Engineer: The target is V-type proton ATPase subunit E from Leotiomyceta, with the sequence MSQQITQSTVANKTRLKVLSARQELLDSIFEQAQGKLKEATKDKGKYTEILKNLLLEGMYALNEAKLQVRGRKQDYDVIKKAIEDAQKEYKEKTKKEVSASIDEKNPLPEESAGGLSIIGGGGKIDINNTFEERLKLLQDNALPSVRTTLFGPNVNRKFYD

The starting minibinder is QEFSEIDEALILALLEALADSPDPAAALVIFRRLAREFGDDFSREGRRRARRLYRRIERRLRQ

Computed backbone of the complex, before any changes:
């Protein structure tokens, strides 16, 4: 009896260490991915194309004639070009005009991984198309599957909180 | 809603981070799950890049 209780305690402690290390790995991978995406924003040609497509997503979702865009201050030149390109494609695809402008009073933080937010509904609707938000959504949608693979079925959440 | 070129870029960034992980055995588990979940949605170029990253993890496991 004493031997079995001691072995169970050691096995449980070892299991908690493994689960903690795997959670740390998962958190680290998402942080590193944000860094890799932030480095990718240095390729201005590719980044402008990405920003155009993120804007179009917001333009289609809002379906409004005027909207604002929030981005990092260092991105304003590429965002202006992406806006021009997105407005052209939106008109070609929908036959509707859209006028997008940068909200320079409310920039995204410099440390943001990139992307942009699109503001509509007179300021009441915020479509967050930043890289960090899209990664968070991916994590939220994929996390149950990945967590089950890494941690097994969730039979004891108390040790994880 | 639909898998886009941006989502492919995000997942490839995750796969690259996994390929560079200091724990390749744990990284491979995560890599396989992401590849199973999203791999069919990848472009041809994206799948080629994913395969290269996968081989990188395998090489590190054999060392």
């Amino acid at each position: 009896m004493s031997q079995q209780i001691t072995q169970s305690t050691v096995a449980n402690k070892t299991r908690l260490k493994v689960l903690s290390a795997r959670q740390e790995l998962l958190d680290s991978i998402f942080e590193q991915a944000q860094g890799k995406l932030k480095e990718a924003t240095k390729d201005k040609g590719k980044y402008t194309e990405i920003l155009k497509n993120l804007l179009l997503e917001g333009m289609y979702a809002l379906n409004e004639a005027k909207l604002q865009v929030r981005g990092r201050k260092q991105d304003y030149d590429v965002i202006k070009k992406a806006i021009e390109d997105a407005q052209k494609e939106y008109k070609e695809k929908t036959k509707k005009e859209v006028s997008a402008s940068i909200d320079e009073k409310n920039p995204l933080p410099e440390e943001s991984a990139g992307g942009l937010s699109i503001i509509g509904g007179g300021g009441k609707i915020d479509i967050n198309n930043t890289f960090e938000e899209r990664l968070k959504l991916l994590q939220d949608n994929a996390l149950p599957s990945v967590r089950t693979t890494l941690f097994g079925p969730n039979v004891n959440r108390k040790f994880y909180d | 809603q639909e898998f886009s070129e941006i989502d492919e870029a995000l997942i490839l960034a995750l796969l690259e981070a996994l390929a560079d992980s200091p724990d390749p055995a744990a990284a491979l588990v995560i890599f396989r799950r992401l590849a199973r979940e999203f791999g069919d949605d990848f472009s041809r170029e994206g799948r080629r890049r994913a395969r290269r990253l996968y081989r990188r993890i395998e090489r590190r496991l054999r060392q």

Analyst: All structures and binding effects here are predictions, and none has been measured.

Engineer: What happens with A9→S and L18→Q in the binder's first helix?

Analyst: Computed binding goes down sharply. A9 only grazes target L37, while L18 rests against target I29. The new design cannot be placed reliably, so its contacts are unknown. A polar glutamine plausibly suits that isoleucine poorly, but the serine may contribute too.

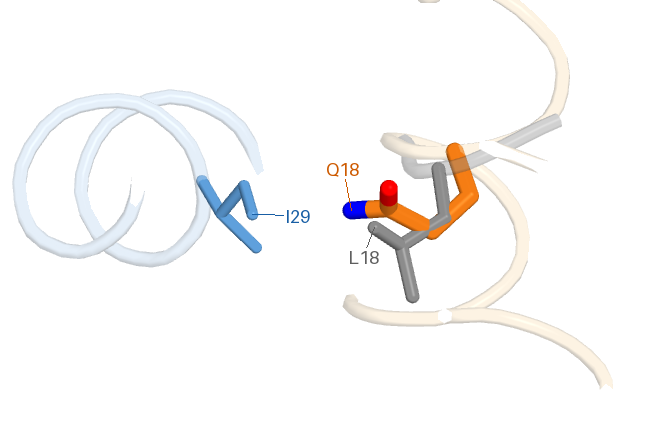
L18→Q near target I29, with the old side chain gray, the new one orange and target residues blue. In every panel, a dashed line is a polar contact in that particular model; the text goes by what most predictions agree on, which may be fewer bonds.

Engineer: From the start again, what about D7→L, I11→V and D20→I?

Analyst: The predicted effect is strongly negative. Binder D7 and D20 form salt bridges with target R134 and K36, and I11 touches target L138. Hydrophobic replacements cannot keep either charge pair, and valine has less reach. With no dependable model of this complex, I cannot say which change matters most.

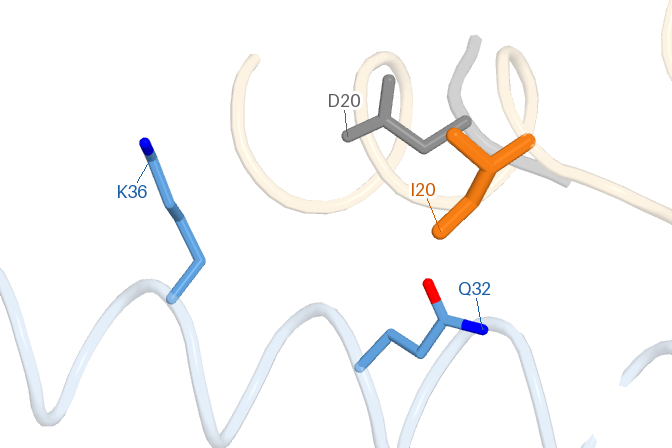
D20→I beside target Q32 and K36.

Engineer: And D20→N with R33→M?

Analyst: That design ranks far lower, again without a trustworthy binding position. Asparagine removes the charge facing target K36. On the second helix, R33 hydrogen-bonds to target S145 and lies against target V146, and methionine cannot donate that bond. Either loss could be involved.

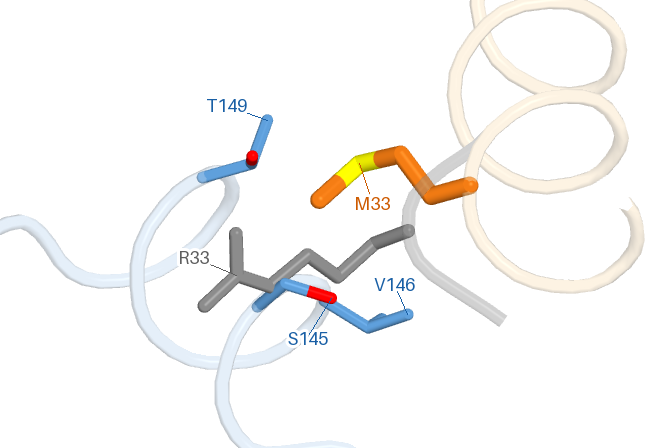
R33→M with target S145, V146 and T149.

Engineer: How do L14→I and D20→E compare?

Analyst: Computed binding is essentially level, so the start remains the running best. L14 sits among target I29, F30, A33, L135 and L138, and isoleucine keeps all but I29 and A33. Glutamate preserves the salt bridge to target K36. Retaining each position's chemistry probably explains the tolerance.

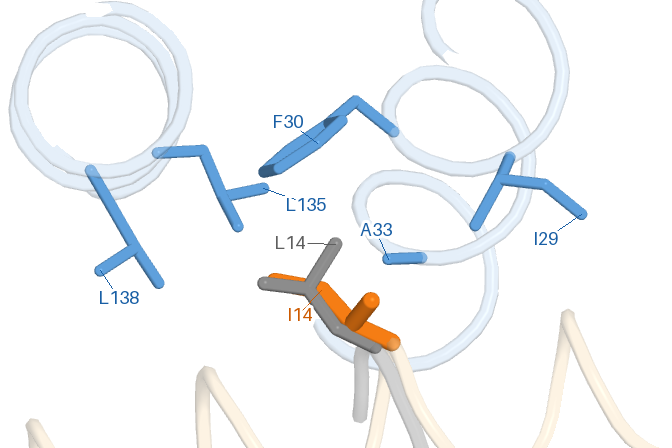
L14→I among target I29, F30, A33, L135 and L138.

Engineer: What do L18→F and V29→I do?

Analyst: They are expected to reduce affinity. Phenylalanine still meets target I29, but binder position 29 goes from touching target T149 and L150 to merely brushing T149. Binder L14 also loses target I29 and L138. The larger side chains may be disturbing how the helices sit.

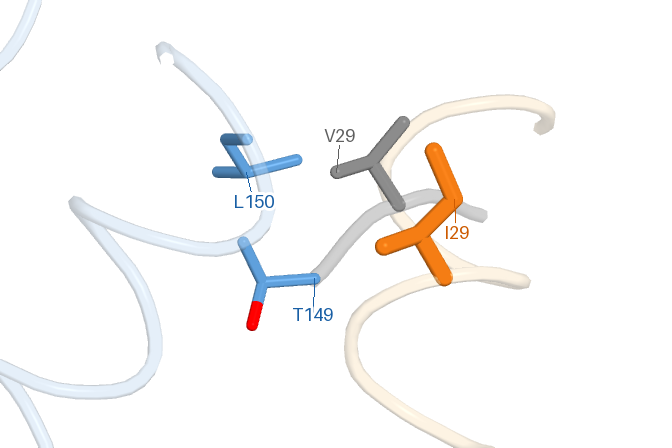
V29→I next to target T149 and L150.

Engineer: Suppose the second helix takes A26→S, V29→T and E37→N.

Analyst: The design ranks lower. Serine, like alanine, hardly reaches target L25, and threonine keeps target L150 but loses T149. N37 gains hydrogen bonds to target S145 and the A142 backbone, while binder R33 loses its bond to S145. The new polar contacts apparently fail to make up for those losses.

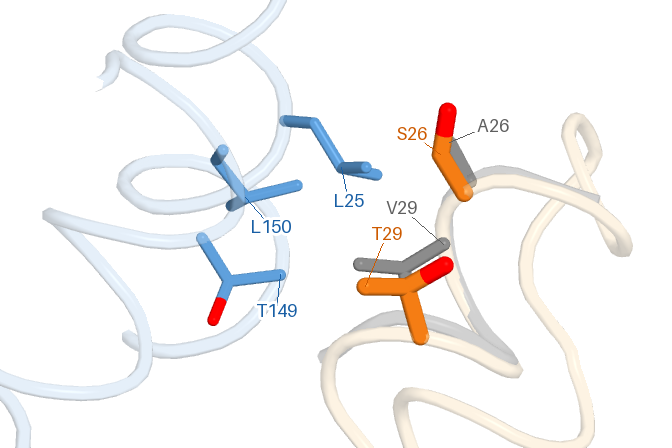
V29→T and A26→S with target L25, T149 and L150.

Engineer: What about L10→M together with A26→D?

Analyst: The predicted effect is positive, and this becomes the running best. Flexible methionine keeps leucine's contacts with target L37, R134 and L135 and adds F131. A26 only skims target L25 and L150, whereas aspartate forms a salt bridge with target R22. Both changes plausibly help, even though binder L14 loses target L135 and L138, but their shares cannot be separated.

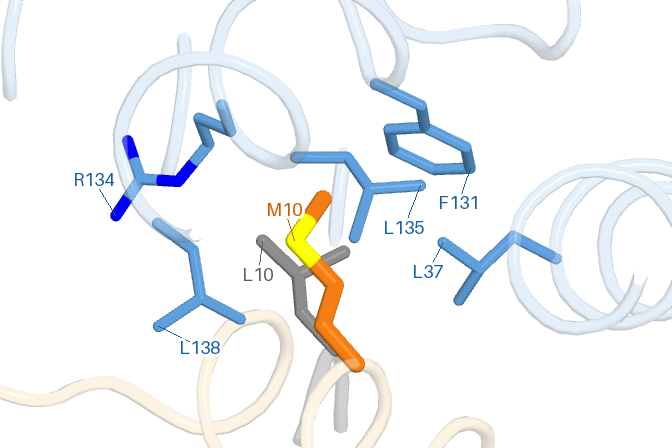
L10→M among target L37, F131, R134, L135 and L138.

Engineer: With those carried forward, what do I6→L, R33→V and L34→F bring?

Analyst: They are predicted to stabilize the complex, giving a new running best. L6 adds target L54 to the I50, F131 and R134 that isoleucine touches. V33 gives up the hydrogen bond to target S145 but extends from V146 to T149 and L150. L34 scarcely meets target A142, while F34 reaches target L26, I29 and V146.

Broader hydrophobic coverage is the likely explanation, though no single replacement can take the credit. The gain comes despite losing the salt bridge between binder D7 and target R134.

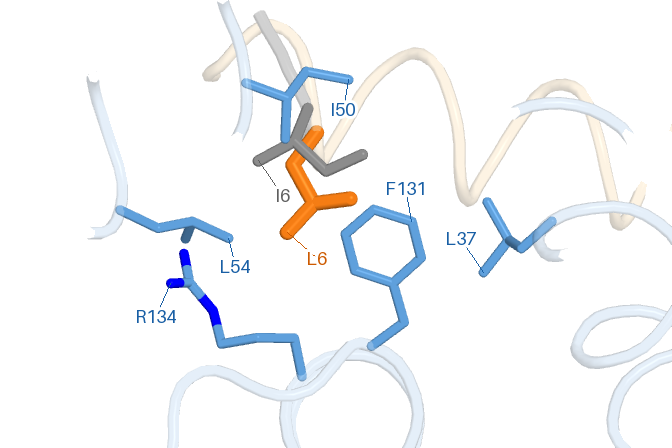
I6→L with target L37, I50, L54, F131 and R134.

Engineer: On that design, how do E5→Q and I11→V fare?

Analyst: The ranking hardly moves, and neither is kept. E5 sits loosely by target K46, E49 and I50, and glutamine settles against E49. The shorter V11 retains only a faint touch on target L138. These small changes may be unimportant, or they may cancel.

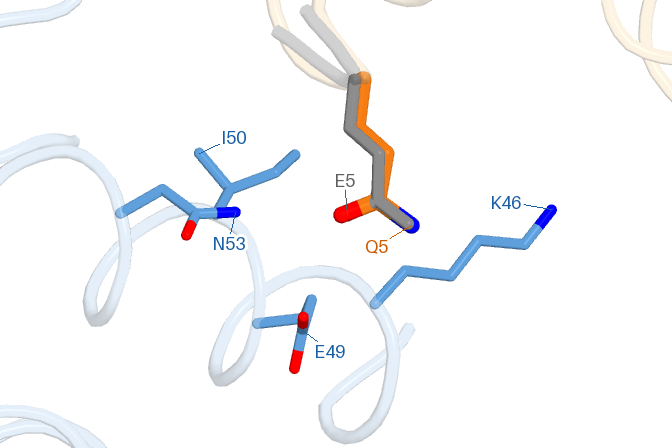
E5→Q near target K46, E49, I50 and N53.

Engineer: And F3→L, E5→Q and A17→V?

Analyst: Computed binding goes down. Loop position 3 has no lasting target contact either way, and Q5 touches target E49 and I50. A17 fits against target I29, Q32 and K36, and valine adds A33, but binder D20 loses its bridge to K36. I suspect valine, whose branched side chain takes more room and favors helices less than alanine does.

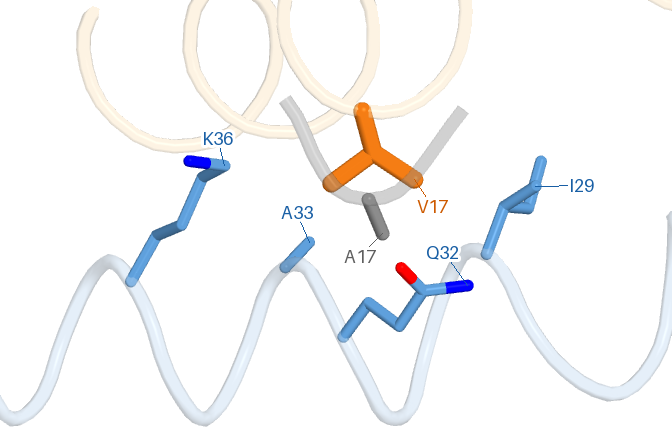
A17→V facing target I29, Q32, A33 and K36.

Engineer: What follows from L14→G, A17→S and F38→H?

Analyst: A large drop in predicted affinity. Glycine gives up most of leucine's contact with target I29, F30 and A33. Serine leaves target I29 and K36 and hydrogen-bonds to S28. H38 bonds to the backbone of target A142, which phenylalanine only grazes. The new bonds probably cannot repay the lost hydrophobic packing, and glycine may also loosen the helix.

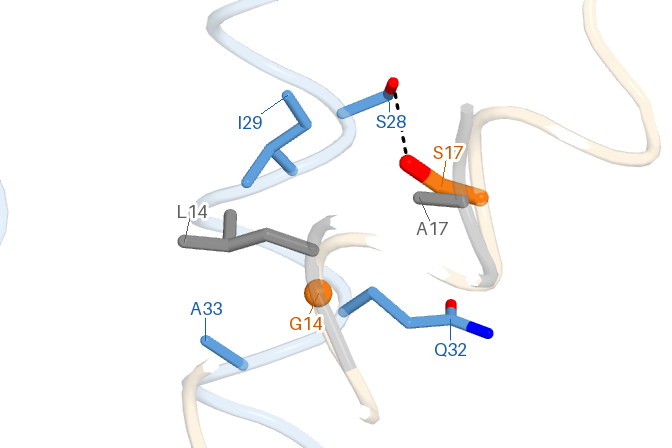
A17→S and L14→G with target S28, I29, Q32 and A33, the old binder overlaid on the new pose.

Engineer: How about E5→Q, A9→L and E37→M?

Analyst: The predicted effect is neutral, so the running best stands. Q5 meets target I50, and L9 reaches target L37 and A40, where alanine hardly makes contact. M37 trades a hydrogen bond with target S145 for contact with A142. Meanwhile binder L18 loses target L25, so the gains may simply be offset.

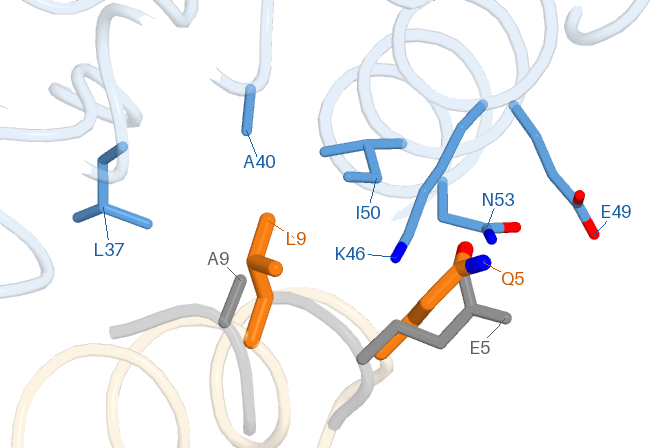
E5→Q and A9→L with target L37, A40, K46, E49, I50 and N53.

Engineer: What do you get for A13→I and L18→M?

Analyst: The pair is predicted to destabilize the complex. I13 adds target K36 to alanine's A33 and L37, while M18 keeps target I29 but loses L25. Binder A17 also loses target I29 and K36, and binder E16 loses K36. Extra bulk at 13 may push this stretch of helix away, although methionine could share responsibility.

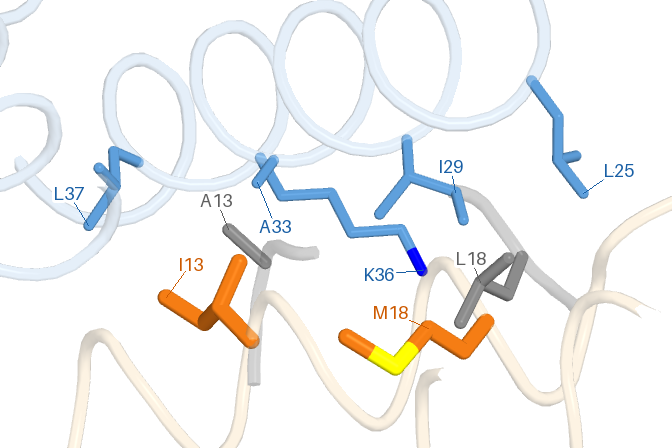
A13→I and L18→M with target L25, I29, A33, K36 and L37.

Engineer: And A17→V paired with V29→L?

Analyst: It ranks below the running best. V17 again adds target A33, and L29 moves from target R22 to T149 and L150. Binder E16 takes over the salt bridge to target K36 from D20, while binder L18 and I30 lose target L25 and L26, respectively. Crowding at 17 would fit, but the leucine leaves the cause uncertain.

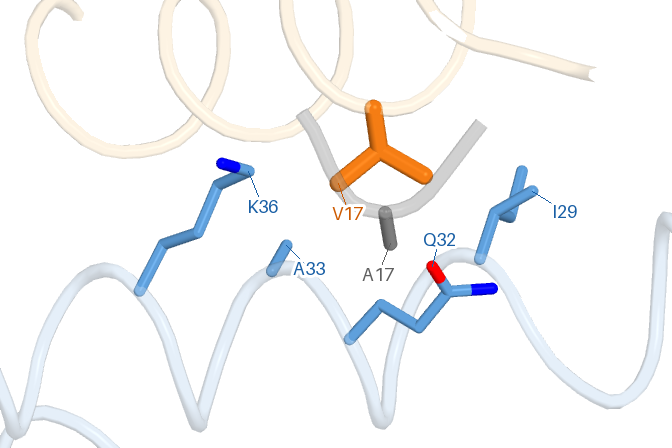
A17→V beside target I29, Q32, A33 and K36.

Engineer: What is the outcome of L14→E, D20→L and E37→D?

Analyst: The predicted effect is negative, and the binder shifts position. E14 leaves target I29, F30 and A33 for L135. L20 loses the bridge to target K36 without finding another partner, and the shorter D37 loses the hydrogen bond to target S145. Placing a charge in a hydrophobic patch is a likely cost, though not an isolated one.

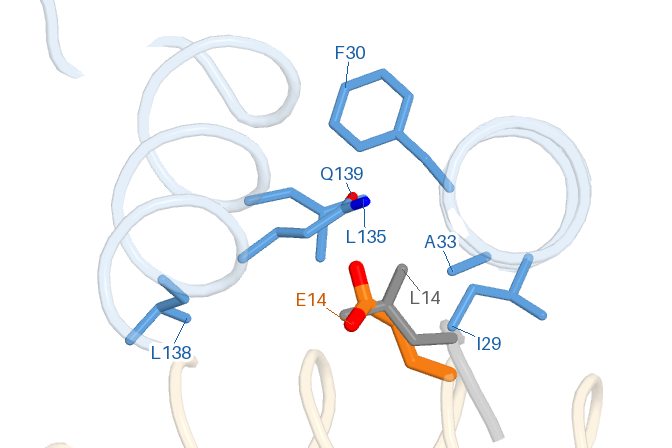
L14→E with target I29, F30, A33, L135, L138 and Q139.

Engineer: What about A9→L with D20→N?

Analyst: Computed binding stays about where it is, and neither is adopted. L9 makes fuller contact with target L37, while N20 gives up the bridge to target K36. That bridge therefore looks dispensable here, unless the leucine compensates. This hints that R33→M matters in the earlier design containing D20→N, but the backgrounds differ.

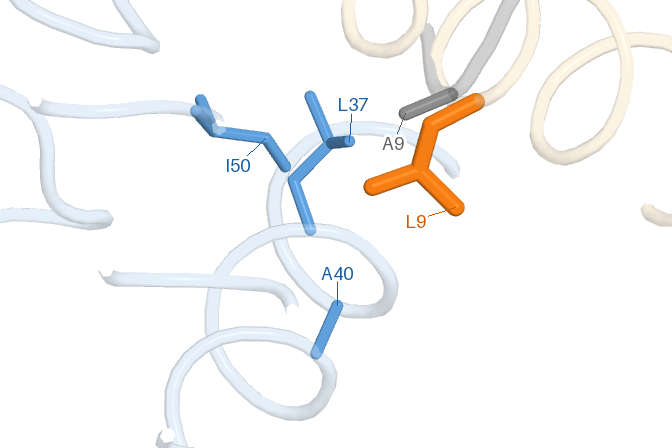
A9→L near target L37, A40 and I50.

Engineer: And A13→I combined with A17→V?

Analyst: They are expected to lower affinity. I13 adds target K36, and V17 touches the same residues as alanine. Elsewhere, binder E16 loses target K36 and binder L18 loses target L25. Every design with either replacement ranks lower, which suggests that this face of the helix needs small side chains to lie close.

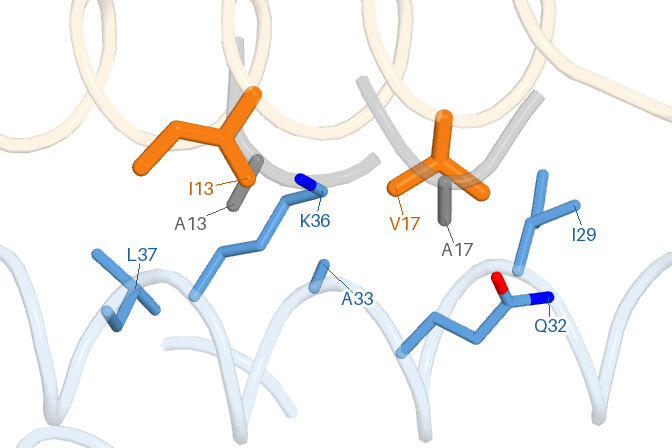
A17→V and A13→I with target I29, Q32, A33, K36 and L37.

Engineer: Which design is best overall?

Analyst: The one carrying I6→L, L10→M, A26→D, R33→V and L34→F. It ranks far above the start and has a confidently predicted interface. Its sequence is QEFSELDEAMILALLEALADSPDPADALVIFRVFAREFGDDFSREGRRRARRLYRRIERRLRQ

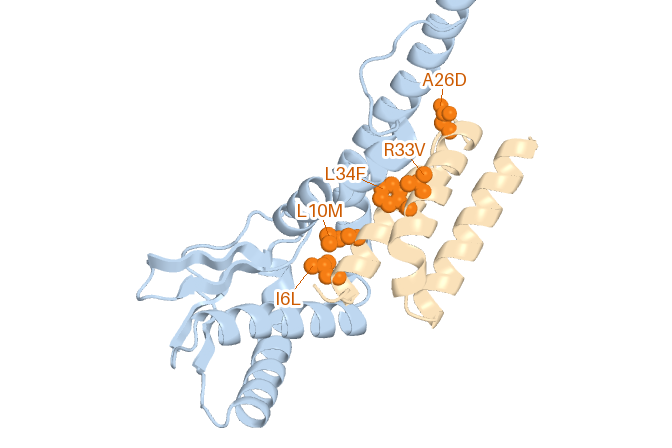
The final complex, with the target pale blue, the binder pale orange and the side chains that differ from the start as orange spheres.

Engineer: So what does this target want from a binder?

Analyst: The predictions favor hydrophobic coverage from two helices. On the first, binder L6 and M10 cover the patch around target I50, L54, L37 and R134. Position 14 favors leucine or isoleucine near target F30, and L18 lies against target L25 and I29. Alanines at 13 and 17 appear to allow a close fit.

On the second helix, binder I30, V33 and F34 cover target L26, V146 and L150, while D26 pairs with target R22 beside binder V29. The salt bridges from binder D7 and D20 seem less essential, and positions 5 and 9 look tolerant.

Since every replacement comes with others, these preferences remain inferences. The predictions argue against branched bulk at 13 and 17, glycine or a charge at 14, replacing L18, enlarging V29, and trading hydrophobic contact for extra hydrogen bonds.